# Substitutions in a minibinder against a DUF1330 domain-containing protein

The target was a DUF1330 domain-containing protein from Actinomycetota, and the sequence used may represent one domain of it. Its binding site was mostly helical, with nonpolar patches bordered by polar and charged side chains.

Target sequence: MTAYVISDVVGLDPELIAQYRTLARASIQRYDGQYLTNVGNTIDHVEGDWQPANIVLLSFPSMKRAREWYTSQEYAPALVVRRTALRRSLIFVAGADES

Starting minibinder, 82 residues: GDELLEKYLSLLDDSGYSEETIELLKLAFRLIYRFFVKKGMSSKEAAEKIKKMIELEIKFYNARGNYPDVIKLDREFIKKFQ

Predicted starting complex, target first:
């Protein structure tokens, strides 16, 4: 069952963000993840108080694979940079039964 | 400065990460170090802060394969260093 990784992102430093993106993308690809949307894509704030400026949405083949990615050696250097480069809320969501 | 940073980066050599990952971690910490100095931190203060971040990163490696422990350490890291 596909897993979705959803992040509401606020950038803190442009240079560190660029480095994070490079490191993160490589790790995501290694764990069969895909970007479904990213920073800079259009967001319509249709209703409610939640006003995100940037959303990153990834898919992974499963919740297990997403968890393996998050804890992996391949993602660790990106996480080091991320903790200073940006703030985020991050959730992992299991997909619908249709898979 | 740079000598003190490089001394602390060498702690990663014994972490258990692969050589490739260790080199990327060192790159990542050098970037964070330069960011701290650029923002006005002294070289010594920045290196000492990086040392503490490395110590937590080694705990992160030791928790690998236990997803709840990794999340707990990540929250601790963010609280302490952000």
């Amino acid at each position: 069952m596909t897993a979705y990784v959803i992040s509401d992102v606020v950038g803190l430093d442009p240079e560190l963000i660029a480095q994070y993106r490079t490191l993160a993308r490589a790790s995501i690809q290694r764990y069969d993840g895909q970007y479904l949307t990213n920073v800079g894509n259009t967001i319509d704030h249709v209703e409610g108080d939640w006003q995100p400026a940037n959303i990153v949405l990834l898919s992974f083949p499963s919740m297990k694979r997403a968890r393996e990615w998050y804890t992996s050696q391949e993602y660790a250097p990106a996480l080091v940079v991320r903790r200073t480069a940006l703030r985020r809320s991050l959730i992992f969501v299991a997909g619908a039964d249709e898979s | 400065g740079d000598e003190l940073l490089e001394k602390y980066l060498s702690l990663l050599d014994d972490s258990g990460y692969s050589e490739e990952t260790i080199e990327l971690l060192k790159l990542a910490f050098r970037l964070i170090y330069r960011f701290f100095v650029k923002k006005g931190m002294s070289s010594k203060e920045a290196a000492e802060k990086i040392k503490k971040m490395i110590e937590l990163e080694i705990k992160f490696y030791n928790a690998r394969g236990n997803y709840p422990d990794v999340i707990k350490l990540d929250r601790e890291f963010i609280k302490k260093f952000q």

All structures and binding effects are computed estimates that experiments would have to confirm. Every substitution was made in the binder, on the best design so far, which changed only where stated.

## Round 1: E57V

Our calculations indicated that E57V disfavored complex formation. In binder helix 3, E57 had packed against target V80 and formed a salt bridge with target R83. Valine kept the packing but could not pair with arginine, which probably explained the decline.

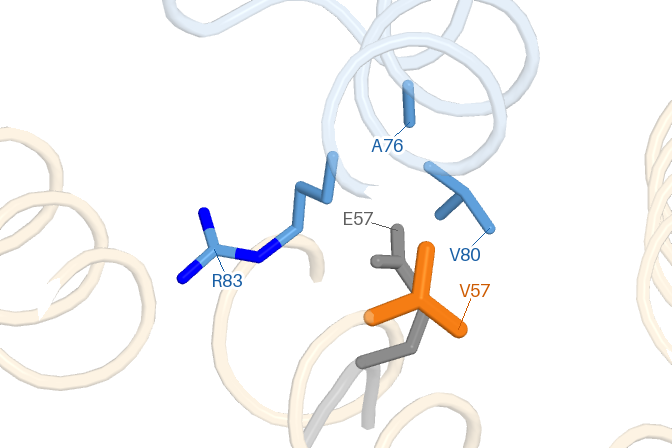
E57V near target A76, V80 and R83, with the old side chain gray, the new one orange and target residues blue. In every panel, a dashed line is a polar contact in that particular model; a bond that most other predictions lack is treated as absent in the text.

## Round 2: F36Y

Versus the starting design, F36Y was predicted to bind about equally well. Both rings only grazed target T84 from helix 2, so the added hydroxyl apparently had little to engage.

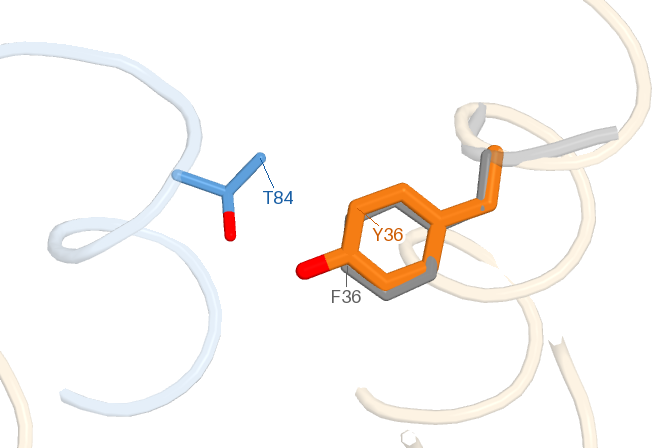
F36Y beside target T84.

## Round 3: L25G

With L25G, predicted affinity fell sharply. L25 in helix 2 had packed against target A76 and P77, and the variant could not be placed confidently on the target. Glycine removes that nonpolar surface and tends to destabilize helices, and either effect may have contributed.

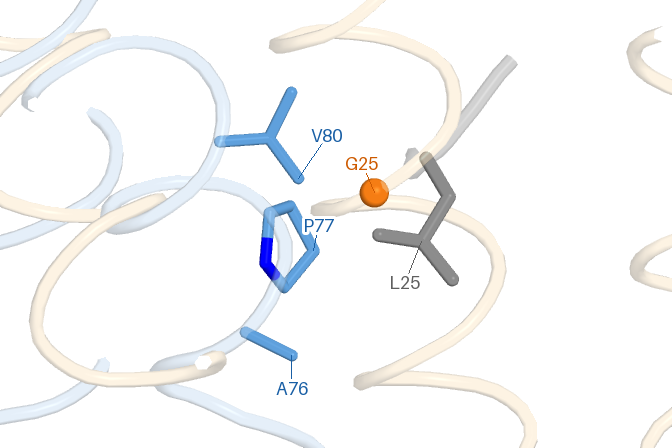
The L25G variant laid onto the earlier pose, near target A76, P77 and V80.

## Round 4: Q82G

The modelled interface of Q82G was about as favorable as that of the starting design. The binder's terminal glutamine had hydrogen-bonded to the backbone of target R83 and rested against R87. Glycine made no stable contact, suggesting that these interactions were dispensable or were offset by new packing of binder I71 against target Y70.

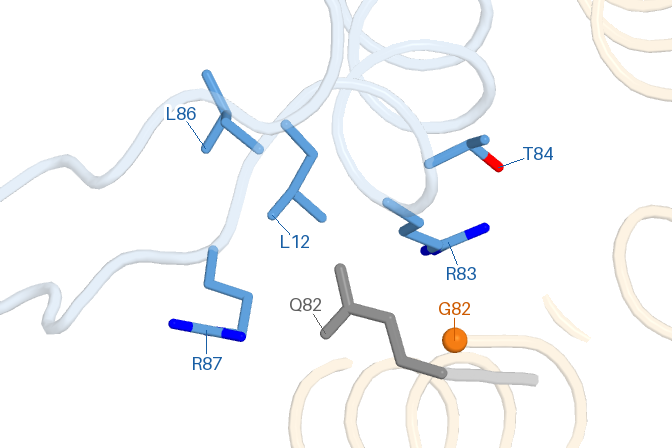
Q82G near target R83, T84 and R87.

## Round 5: R64H and V70D

Together, R64H and V70D greatly decreased predicted affinity. Binder R64 in helix 3 lost a marginal contact with target T71. Binder V70 in helix 4 had packed against target Y70 and T71, whereas aspartate formed a salt bridge with target R82 in a different pose. A charge may have been poorly tolerated at this packing site, although neither substitution was tested alone.

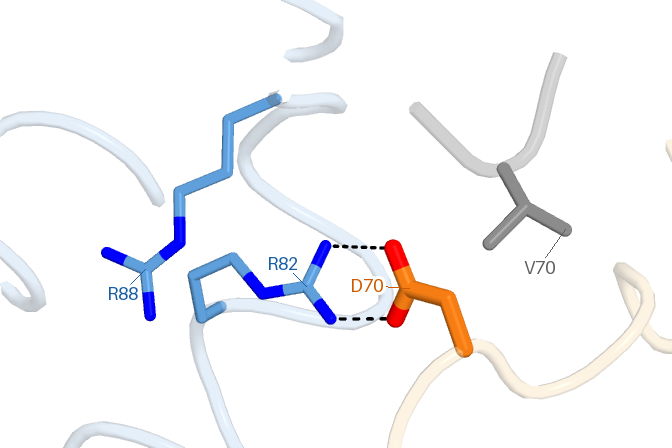
V70D near target R82 and R88, with the old binder laid onto the new pose.

## Round 6: T21F

Our calculations indicated that T21F was roughly neutral toward complex formation. T21 in helix 2 had hydrogen-bonded to target Q73 and packed against Q73 and P77. Phenylalanine lay against Q73 and E74 instead, its larger surface perhaps compensating for the lost bond.

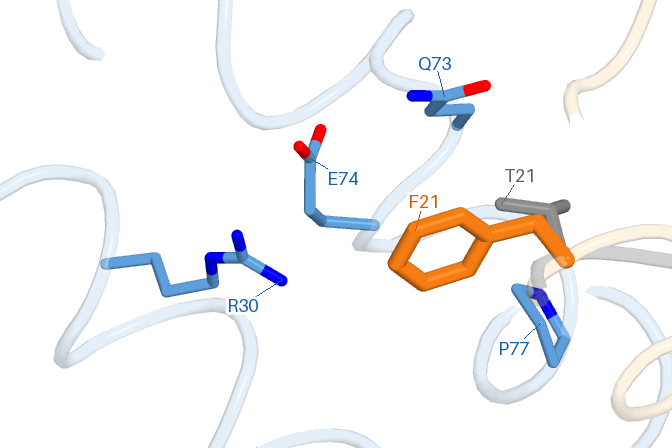
T21F near target Q73, E74 and P77.

## Round 7: G65S

Compared with the best design so far, G65S was expected to bind similarly. The loop glycine had only skimmed target T71 and serine made no lasting contact, consistent with a peripheral position.

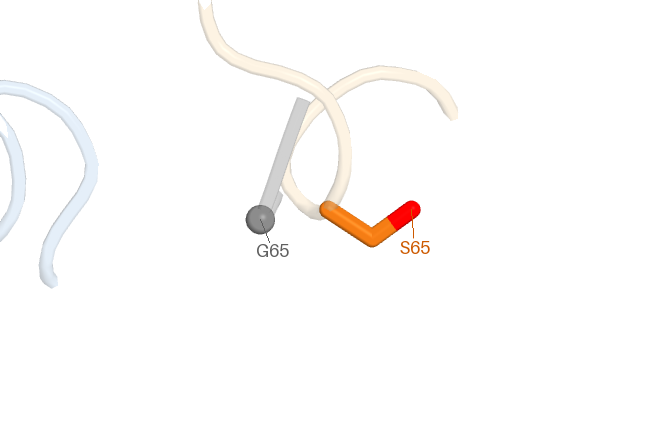
G65S, with no target residue close enough to be drawn.

## Round 8: S18T

With S18T, computed affinity was essentially preserved. Both loop residues hydrogen-bonded to target Q73 through backbone and side chain, as threonine retains the hydroxyl of serine.

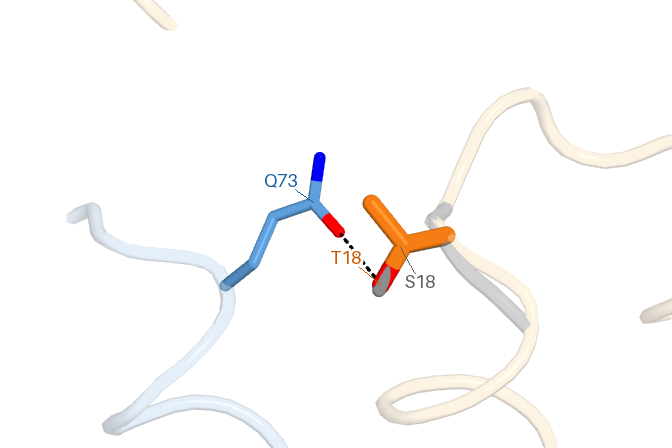
S18T beside target Q73.

## Round 9: L56H

The modelled interface of L56H was more favorable than that of the best design so far, and the substitution was carried forward. L56 in helix 3 had made no stable target contact, and histidine only brushed target R83. However, binder F60 now packed against target Y70, while binder Y61 packed against and hydrogen-bonded to target Q73. The benefit may therefore have been indirect, through the seating of neighboring residues.

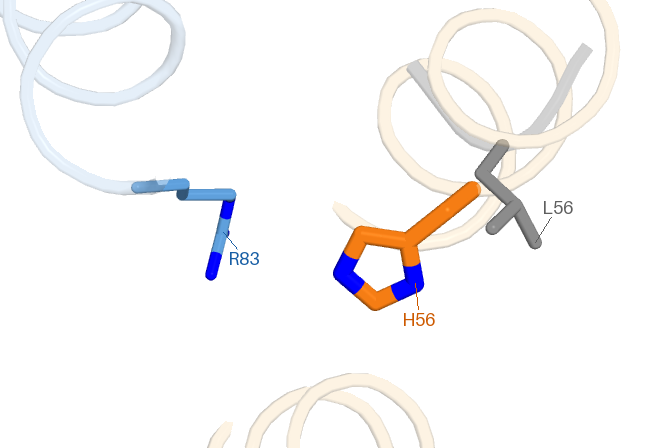
L56H beside target R83.

## Round 10: L31Y and M53K

Combined, L31Y and M53K decreased predicted affinity. In helix 2, tyrosine kept leucine's packing against target L16 and Q19 and added packing and a hydrogen bond with E15. In helix 3, methionine had lightly touched target V80 and T84, and lysine grazed only T84. The contacts did not explain the decline. A charge near nonpolar V80 might have been costly, but the two effects were not separated.

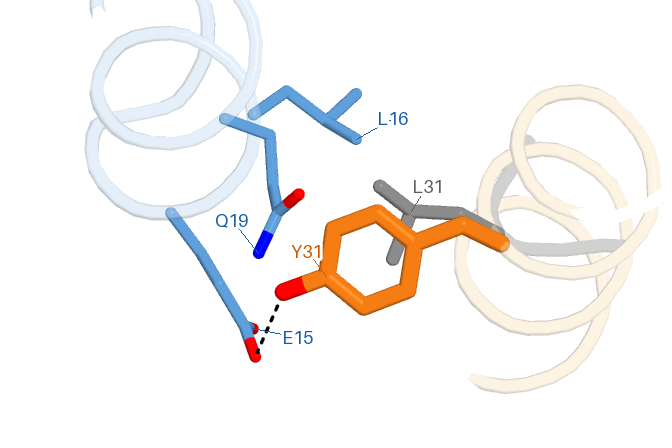
L31Y near target E15, L16 and Q19.

## Round 11: I32V and V70Y

Our calculations indicated that I32V with V70Y favored complex formation, and both were carried forward. The smaller valine in helix 2 still packed against target V80 and T84. The new tyrosine in helix 4 kept the contacts with target Y70 and T71, offering a broader aromatic surface.

Binder A28 gained packing against target P77, binder I71 met target Y70, and binder F60 moved from target Y70 to R83. Binder S18 lost its side-chain bond to target Q73, and binder E57 its packing against target V80. The fit may have improved overall, but neither substitution could be credited individually.

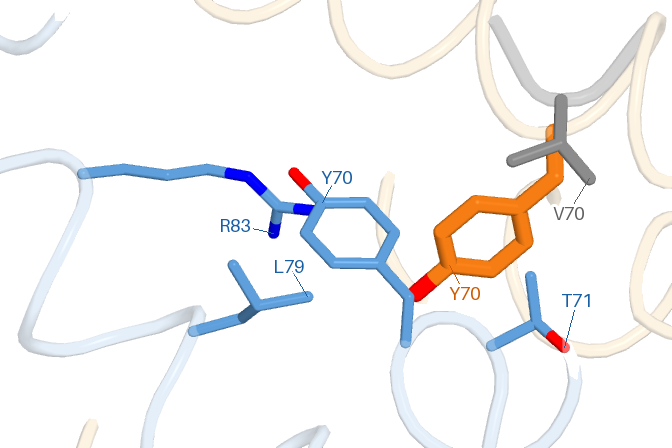
V70Y near target Y70, T71, L79 and R83.

## Round 12: F77W

Versus the best design so far, F77W was predicted to bind worse. Both rings packed against target R83 from helix 4. Some contacts formed elsewhere, but binder T21 and V32 lost their packing against target P77 and V80, respectively. The bulkier indole may have disturbed the seating of helix 2.

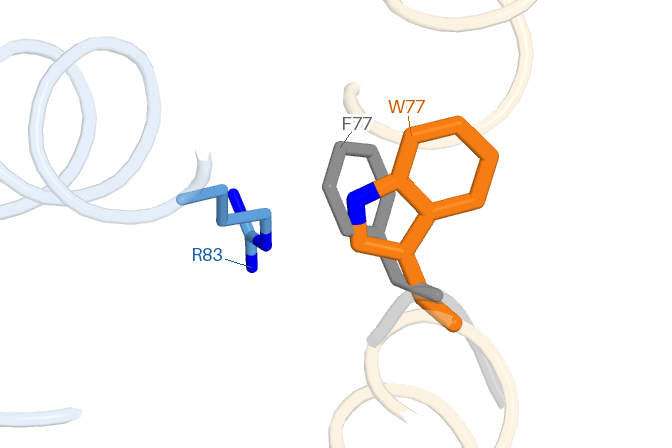
F77W beside target R83.

## Round 13: I22V and Y67F

With I22V and Y67F, predicted affinity was about unchanged. Binder position 22 in helix 2 made no consistent target contact in either form. In helix 4, Y67 had packed against target R67 and T71, while phenylalanine met target R67, Y70 and F92. The ring thus appeared to matter more than its hydroxyl.

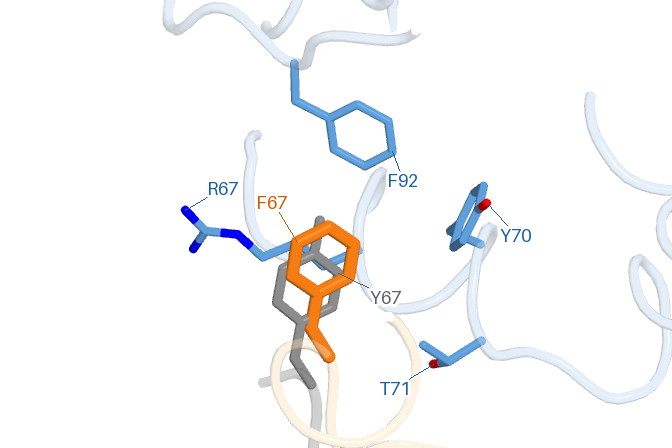
Y67F near target R67, Y70, T71 and F92.

## Round 14: A28K

The predicted interaction for A28K was far less favorable than for the best design so far. A28 in helix 2 had sat against target P77 and V80, and with lysine no reliable binding pose emerged. This nonpolar patch probably could not accommodate a long, charged side chain.

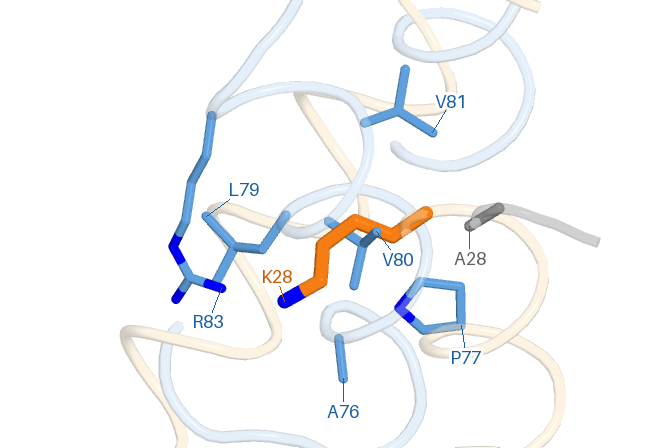
The A28K variant laid onto the earlier pose, near target P77, V80 and V81.

## Round 15: V32S

Within the binder, V32S did not appreciably alter predicted affinity. Serine gave up valine's packing against target V80 but stayed against T84 and hydrogen-bonded to it. That bond, with new contacts from binder L31 and G65, may have balanced the loss.

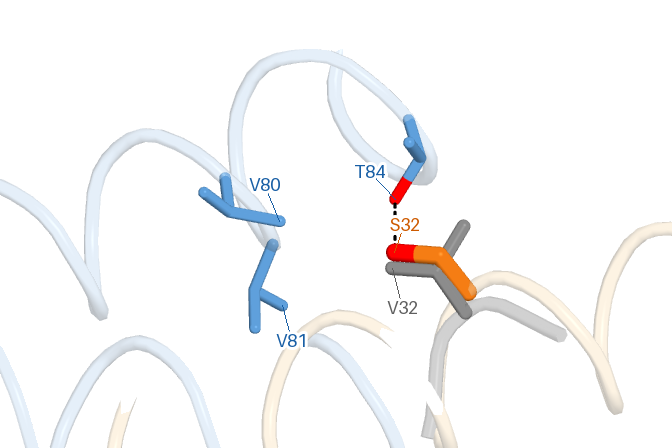
V32S near target V80, V81 and T84.

## Round 16: E57Q and I78L

Our calculations indicated that E57Q with I78L was roughly neutral toward complex formation. Glutamine replaced the salt bridge to target R83 with a hydrogen bond and packed against target V80. In helix 4, leucine reached target R83, which isoleucine had not consistently contacted. A neutral hydrogen-bond acceptor may suffice at binder position 57, although I78L could have masked a loss.

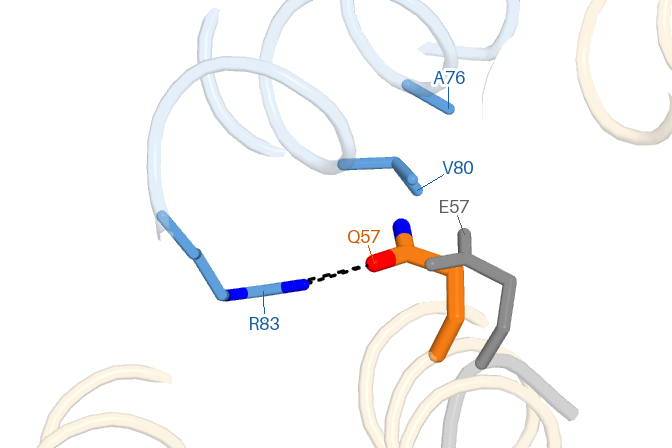
E57Q near target A76, V80 and R83.

## Round 17: E57K

Relative to the best design so far, E57K was expected to bind worse. Lysine packed against target A76 and V80, but the salt bridge was gone and like charges now lay close together. Together with the valine and glutamine variants, this suggested that target R83 favored a partner able to accept its hydrogen bonds.

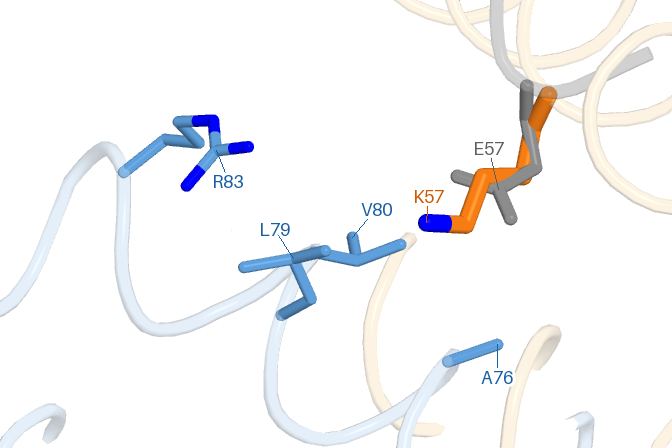
E57K near target A76, V80 and R83.

## Final design

The best design overall carried I32V, L56H and V70Y. It was predicted to bind far better than the starting design, and its interface was modelled with confidence.

Final sequence: GDELLEKYLSLLDDSGYSEETIELLKLAFRLVYRFFVKKGMSSKEAAEKIKKMIEHEIKFYNARGNYPDYIKLDREFIKKFQ

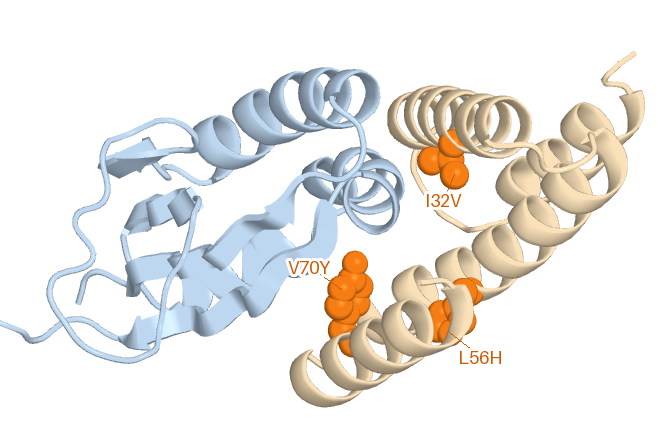
The final complex, with the target pale blue, the binder pale orange and side chains that differ from the start as orange spheres.

## What the predictions favored at this site

The predictions favored close nonpolar packing of binder helix 2 over target A76, P77 and V80, with a leucine-like side chain at position 25 and a small one at 28. Binder L24, F29 and F35 extended this surface, while position 32 tolerated valine or serine.

Around target R83, the favored arrangement combined glutamate, or possibly glutamine, at binder position 57 with a second salt bridge from D74 and packing from F60 and F77. Histidine at 56 appeared to help indirectly. Aromatic rings at binder positions 67 and 70 suited target R67, Y70 and T71, although tyrosine at 70 was tested only alongside I32V. Binder positions 18, 21, 36, 65 and 82 tolerated the substitutions tried.

The predictions argued against glycine at binder position 25, lysine at 28, valine or lysine at 57 and tryptophan at 77. They also disfavored the pairs R64H with V70D and L31Y with M53K, even though each formed a new polar contact.